# A minibinder for an ankyrin repeat protein from Burkholderia contaminans

The binder covers a mostly helical surface of an ankyrin repeat domain-containing protein from Burkholderia contaminans. Leucine, isoleucine and methionine side chains there lie among polar and charged residues, some on neighbouring loops. The 84-residue binder meets this surface mainly through helix 1.

Target sequence: MNDNQTELNLNLLKAAEDGDVEAVKKSISEGADVRVANDIALRMASLHGNFQACDHLVYLGCDPQVVVDDKNIKEENKQWAVDFVNKRNFANKLTNDLAEPSSKAERLLSTINEDAEAPVKQSRSTRQKI

Starting binder: QIKIDLKGLSKKEKKLLSTELLEMIYEFAIYKRDYKESGKFNEKAFEKLMKKAEKKYKKIKKNNKKVADAFRDYMIKLFKKFLQ

In silico complex, binder last:
């Protein structure tokens, strides 16, 4: 990381406060830490309802859970994050059900059809001999 | 716009300064939002914000006077600019 990261992180936070997505991109491309101080840029953008900046910060790796957990952000400005986390949790549960053979997984397979023969990366064991 | 003098700070010290300043700027943004919505200068809330900054300054100063001084100088400029 470059030695002026303190100034770049301050610039990132100001850009998030202003909702200036291009300045967000610029500060990060120059070396700002997108995750600094518990994703403070995402929390700042959400605090001000700058949802385009929120979307970009999440794309860059910030976690919407920090917005859900921030008591200072008004409900109207955090609903996007609540929805995001709920959708993510549901998707994770569905993926786990599909990975384990069960009657639920079998029913879902009959309707979804996902033919991912994942590039094998191993697991164990008896499978290797076959 | 507020310039910060990082001369003589180690990497670890710069990281500490960054985190403490970012947290205070976020607290200040909450205050500014409430000020904008009410249309009134809330003296009590501003004093509470200044006390939070003072508490951070004293905590940092215990172990790192250089970082504490840089933090204080930045916060003074930030608050002064708002009060003009």
């Amino acid at each position: 990381m470059n030695d002026n990261q303190t100034e770049l992180n301050l610039n990132l936070l100001k850009a998030a406060e202003d909702g200036d997505v291009e300045a967000v991109k610029k500060s990060i491309s120059e070396g700002a830490d997108v995750r600094v101080a518990n994703d403070i840029a995402l929390r700042m953008a959400s605090l001000h309802g700058n949802f385009q900046a929120c979307d970009h910060l999440v794309y860059l790796g910030c976690d919407p859970q920090v917005v859900v957990d921030d008591k200072n952000i008004k409900e109207e400005n955090k609903q996007w994050a609540v929805d995001f986390v709920n959708k993510r949790n549901f998707a994770n549960k569905l993926t786990n059900d599909l990975a384990e053979p069960s009657s639920k997984a079998e029913r879902l397979l009959s309707t979804i059809n996902e033919d991912a023969e994942a590039p094998v990366k191993q697991s164990r064991s008896t499978r290797q001999k076959i | 716009q507020i310039k910060i003098d990082l001369k003589g700070l180690s990497k670890k010290e710069k990281k500490l300064l960054s985190t403490e300043l970012l947290e205070m700027i976020y607290e200040f943004a909450i205050y500014k939002r409430d000020y904008k919505e009410s249309g009134k200068f809330n003296e009590k809330a501003f004093e509470k914000l200044m006390k939070k900054a003072e508490k951070k300054y004293k905590k940092i100063k215990k172990n790192n006077k250089k970082v504490a001084d840089a933090f204080r100088d930045y916060m003074i400029k930030l608050f002064k600019k708002f009060l003009q």

All structures and binding effects are computed rather than measured, and may be mistaken. Each design is compared with the parent sequence, the best one up to that point. Residues belong to the binder unless labelled as the target's.

## The middle of helix 1

The first design, L22R, replaces a leucine that sits against target N9, L10, L13, V36, A37 and I40. As far as binding the target goes, the mutation is predicted to be strongly detrimental, and it is dropped. No reliable complex emerges, probably because this largely nonpolar patch cannot accommodate a long, charged side chain.

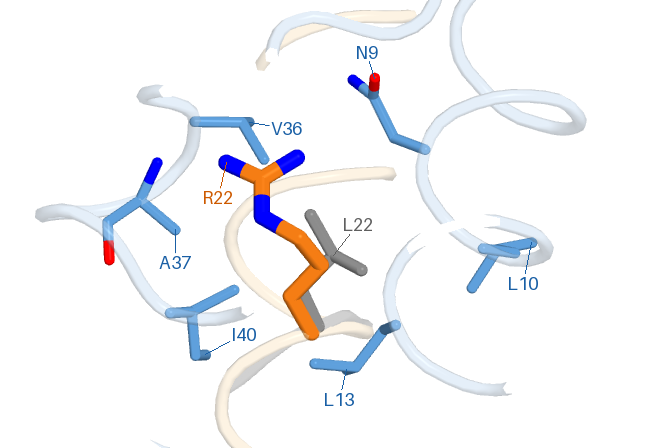
L22R overlaid on the parent pose near target L10, L13 and I40, with the old side chain gray, the new one orange and target residues blue. Throughout, dashed lines are the polar contacts of just the one model drawn; the description keeps to bonds found in a majority of the models.

Y26W+A29V enlarges two helix 1 residues. Y26 lies against target I40, R43, M44 and L47 and hydrogen bonds to target D70, while A29 touches target M44. Scoring the pair suggests much poorer binding, so the parent sequence stays. The binder's placement becomes uncertain. Tryptophan lacks the tyrosine hydroxyl, and either larger residue may crowd target M44.

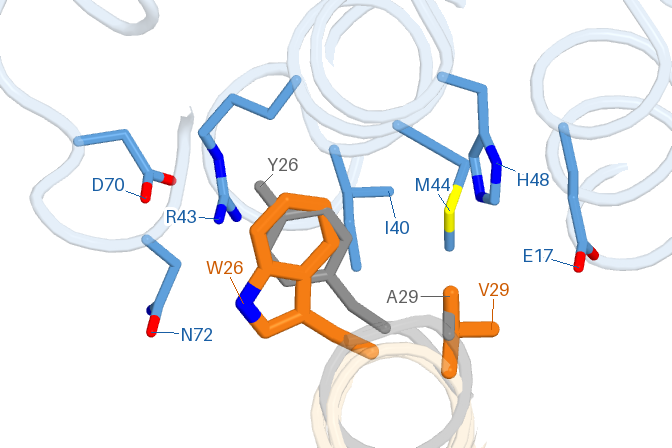
Y26W+A29V with target I40, R43, M44 and D70.

Y26A+I30V shortens the same tyrosine along with I30, which contacts target L47 and N72. Predicted affinity stands far below that of the parent sequence, which is retained. The binder has no dependable bound position. Losing the ring and its hydrogen bond is a plausible cause, although this design does not separate the mutations.

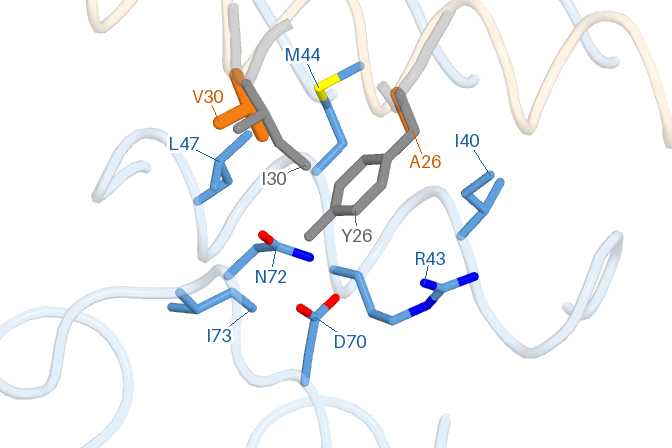
Y26A+I30V overlaid on the parent pose near target M44, L47, D70 and N72.

S18T+I30V pairs that valine with a change at S18, which touches target T6 and hydrogen bonds to target N9. For binding, the combination is predicted to be beneficial, and it becomes the parent sequence. T18 contacts both residues and now hydrogen bonds to target T6. V30 keeps the isoleucine's partners, and I4 gains contact with target L10. Threonine's extra methyl may improve the fit, though either mutation could contribute. Valine's acceptance here points to Y26A as the previous design's liability.

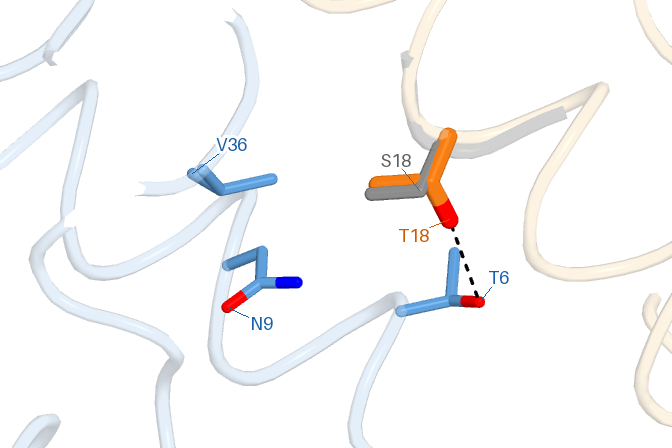
S18T with target T6, N9 and V36.

## The interface edges and helix 2

L6K+E37I alters a loop leucine resting on target T6 and a helix 1 glutamate that forms a salt bridge with target K74. The calculation suggests much poorer binding, and both mutations are discarded. K6 still touches target T6 and gains a salt bridge to target E7, whereas I37 only grazes target K74. The new ion pair apparently fails to offset losing the leucine, the original bridge or both.

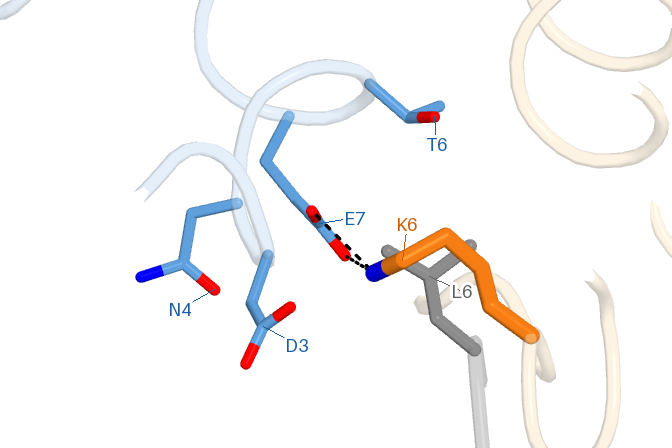
L6K with target D3, N4, T6 and E7.

K55R changes a helix 2 lysine that has no lasting target contact. Modelled affinity is about level with that of the parent sequence, which stays in place. R55 also remains off the interface, although R33 gains contact with target K74. Preserving the charge away from the target presumably changes little.

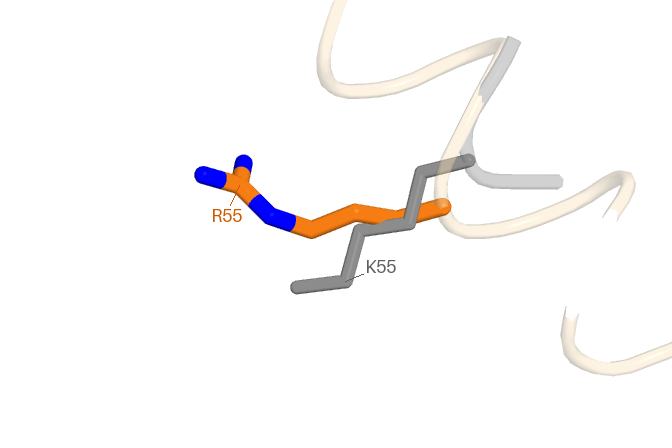
K55R, with no target residue close enough to show.

## The helix 1 face and its flanks

I25W+Y26E replaces the isoleucine lying against target L13 and the tyrosine bonded to target D70. The predicted effect on binding is strongly detrimental, and the pair is rejected. No well-defined complex results. Glutamate may be repelled by target D70 while supplying none of the ring's packing, and tryptophan may be too bulky.

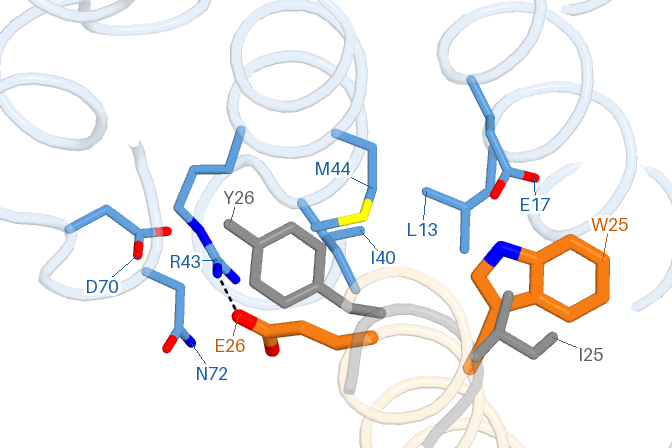
I25W+Y26E with target L13, R43, M44 and D70.

I4M+V30H changes a loop residue touching target E7 and L10, and the valine beside target L47 and N72. Scoring points to far poorer binding, so neither mutation is kept. The bound arrangement is unresolved. A polar histidine ring may fit poorly against target L47, but the more flexible methionine could also be responsible.

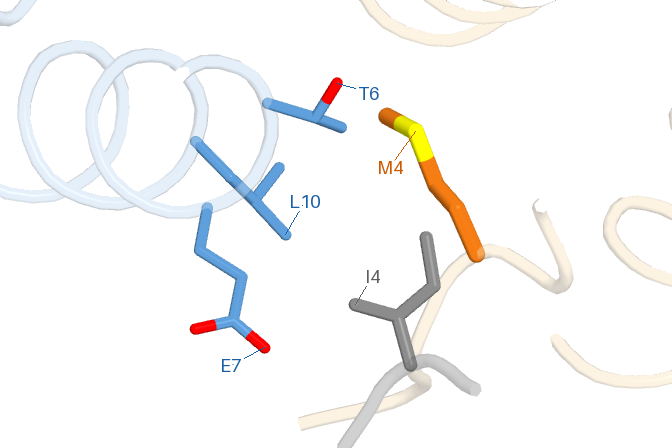
I4M with target T6, E7 and L10.

Y26H+Y74R puts a smaller ring at the position spanning target I40 to D70, and replaces a helix 3 tyrosine that just brushes target L10. Expected affinity falls far below that of the parent sequence, which is retained. The binder cannot be placed reliably. Histidine probably cannot match tyrosine's reach and packing, although the new arginine may contribute.

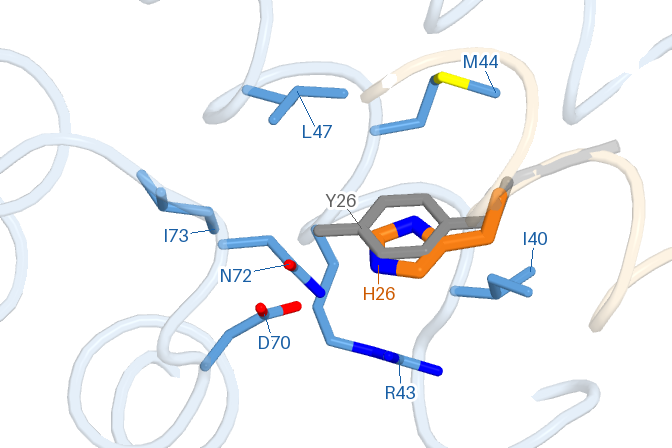
Y26H overlaid on the parent pose near target I40, M44, L47 and D70.

## Behind the contact face

T19I+K65P changes residues in helices 1 and 3, neither in sustained contact with the target. The pair is computed to benefit binding and is carried forward. I19 and P65 make no stable target contacts either, so the interface does not explain the gain.

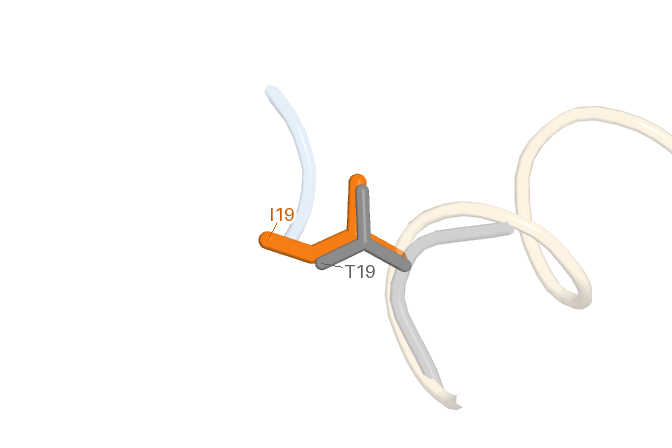
T19I, with no target residue in range.

M50K+N64S replaces a helix 2 methionine and a loop asparagine, both outside the interface. Scoring suggests better binding, and both mutations join the parent sequence. Neither new residue engages the target. An effect on the binder's own fold or surface is possible, but the contacts give no reason.

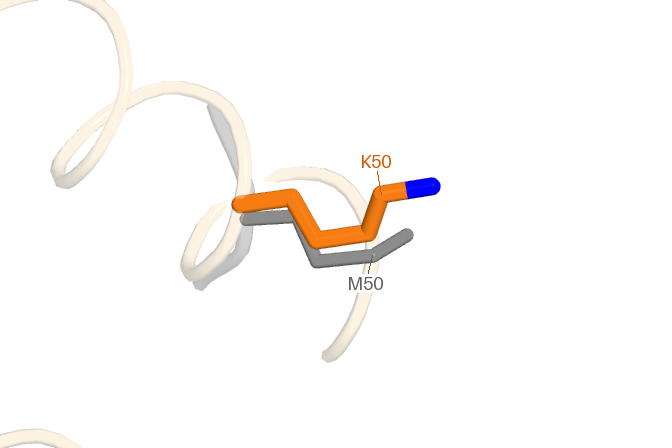
M50K, with no target residue nearby.

## The centre and rim of the interface

L21F+Y26K alters a helix 1 leucine that skims target L10, together with the tyrosine lying across target I40, R43, M44 and L47. Predicted affinity stands far below that of the parent sequence, and the design is set aside. No trustworthy binding position is found. Lysine removes the ring and would bring positive charge near target R43, a likely penalty, while phenylalanine's share is unknown.

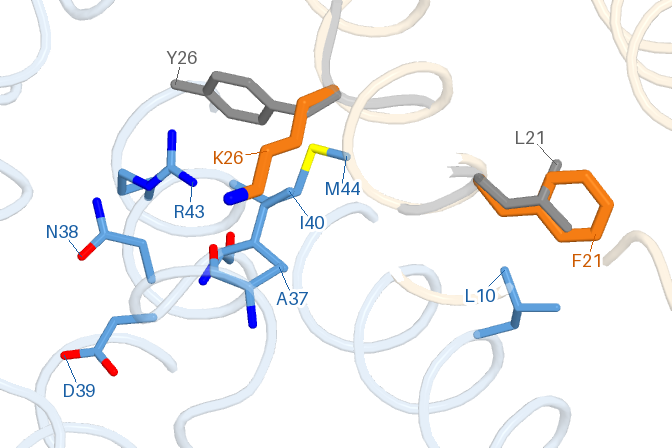
L21F+Y26K overlaid on the parent pose near target L10, I40, R43 and M44.

L6I+Y26I substitutes isoleucine for both the leucine on target T6 and the tyrosine that reaches target D70. For binding, this is expected to be highly detrimental, and the parent sequence stands. The complex is again ill-defined. Hydrophobicity alone seems insufficient at position 26, though L6I may add to the loss.

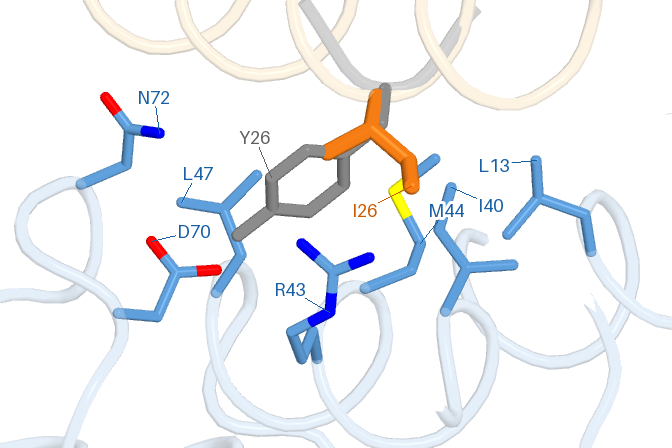
Y26I overlaid on the parent pose near target I40, M44, L47 and D70.

E37K+Y74E reverses the charge paired with target K74 and replaces the tyrosine marginally touching target L10. The calculation suggests poorer binding, and neither mutation is adopted. K37 sits close to target K74, and E74 has no persistent target contact. I2 gains contact with target L10 and I4 a backbone hydrogen bond to target E7, but T18 loses its packing against target N9. Repulsion between the lysines plausibly contributes to the decline.

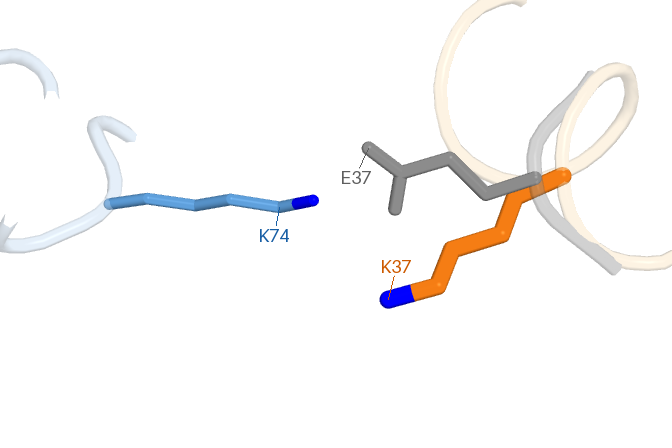
E37K with target K74.

## The supporting helices

E47K reverses a charge on helix 2, at a position with no regular target contact. Computed affinity stands above that of the parent sequence, and the mutation is kept. K47 has no target partner either. The gain belongs to this mutation alone and might reflect longer-range electrostatics, but direct contacts do not account for it.

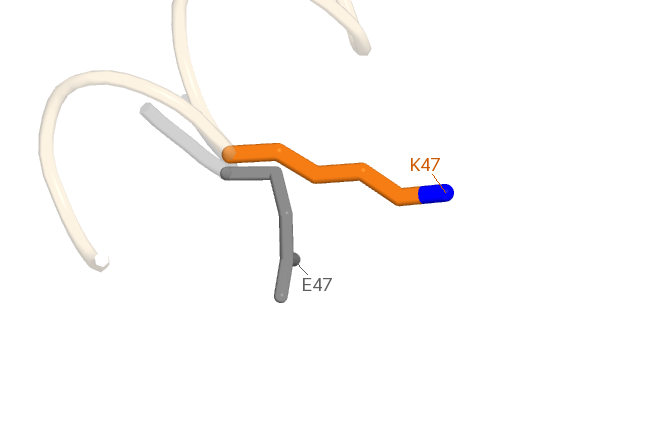
E47K, with no target residue close enough to draw.

Y31F+I76T removes a hydroxyl in helix 1 and introduces one in helix 3, at positions that do not engage the target. The predicted effect on binding is beneficial, and both mutations are retained. F31 and T76 also stay off the interface, leaving the improvement unexplained.

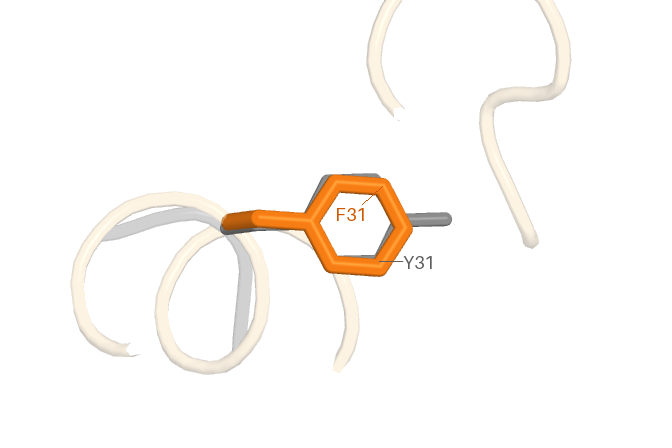
Y31F, with no target residue in view.

## The complete interface

The best design carries S18T+T19I+I30V+Y31F+E47K+M50K+N64S+K65P+I76T. It is predicted to bind far better than the starting binder, with a confidently modelled interface.

Final binder: QIKIDLKGLSKKEKKLLTIELLEMIYEFAVFKRDYKESGKFNEKAFKKLKKKAEKKYKKIKKNSPKVADAFRDYMTKLFKKFLQ

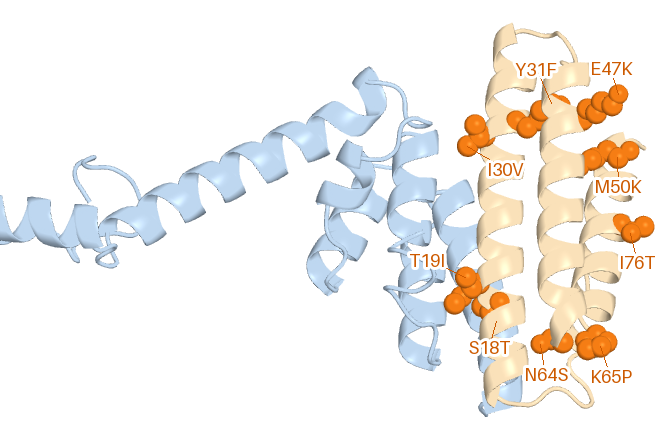
The final complex, with the target pale blue, the binder pale orange and side chains that differ from the start as orange spheres.

The predictions favor a helix that lays nonpolar side chains along the target's hydrophobic patch. Leucine at 22 covers target L10, L13, V36 and I40, and tyrosine at 26 combines broad ring packing with a hydrogen bond to target D70. I25, a small A29 and a compact aliphatic residue at 30 extend this face over target L13, M44 and L47.

Around that core, the favored design has threonine at 18 bonded to target T6, and R33 bonded to the backbone of target N72. K14, K32 and E37 supply opposite charges to target D3, E17 and K74, respectively. Several predicted gains arise outside the interface, so those positions are also worth varying.

The predictions argue against arginine at 22 and against replacing Y26, although every Y26 substitution comes with a second mutation. More tentatively, they disfavor extra bulk at 25 or 29, histidine at 30 and loss of the negative charge at 37.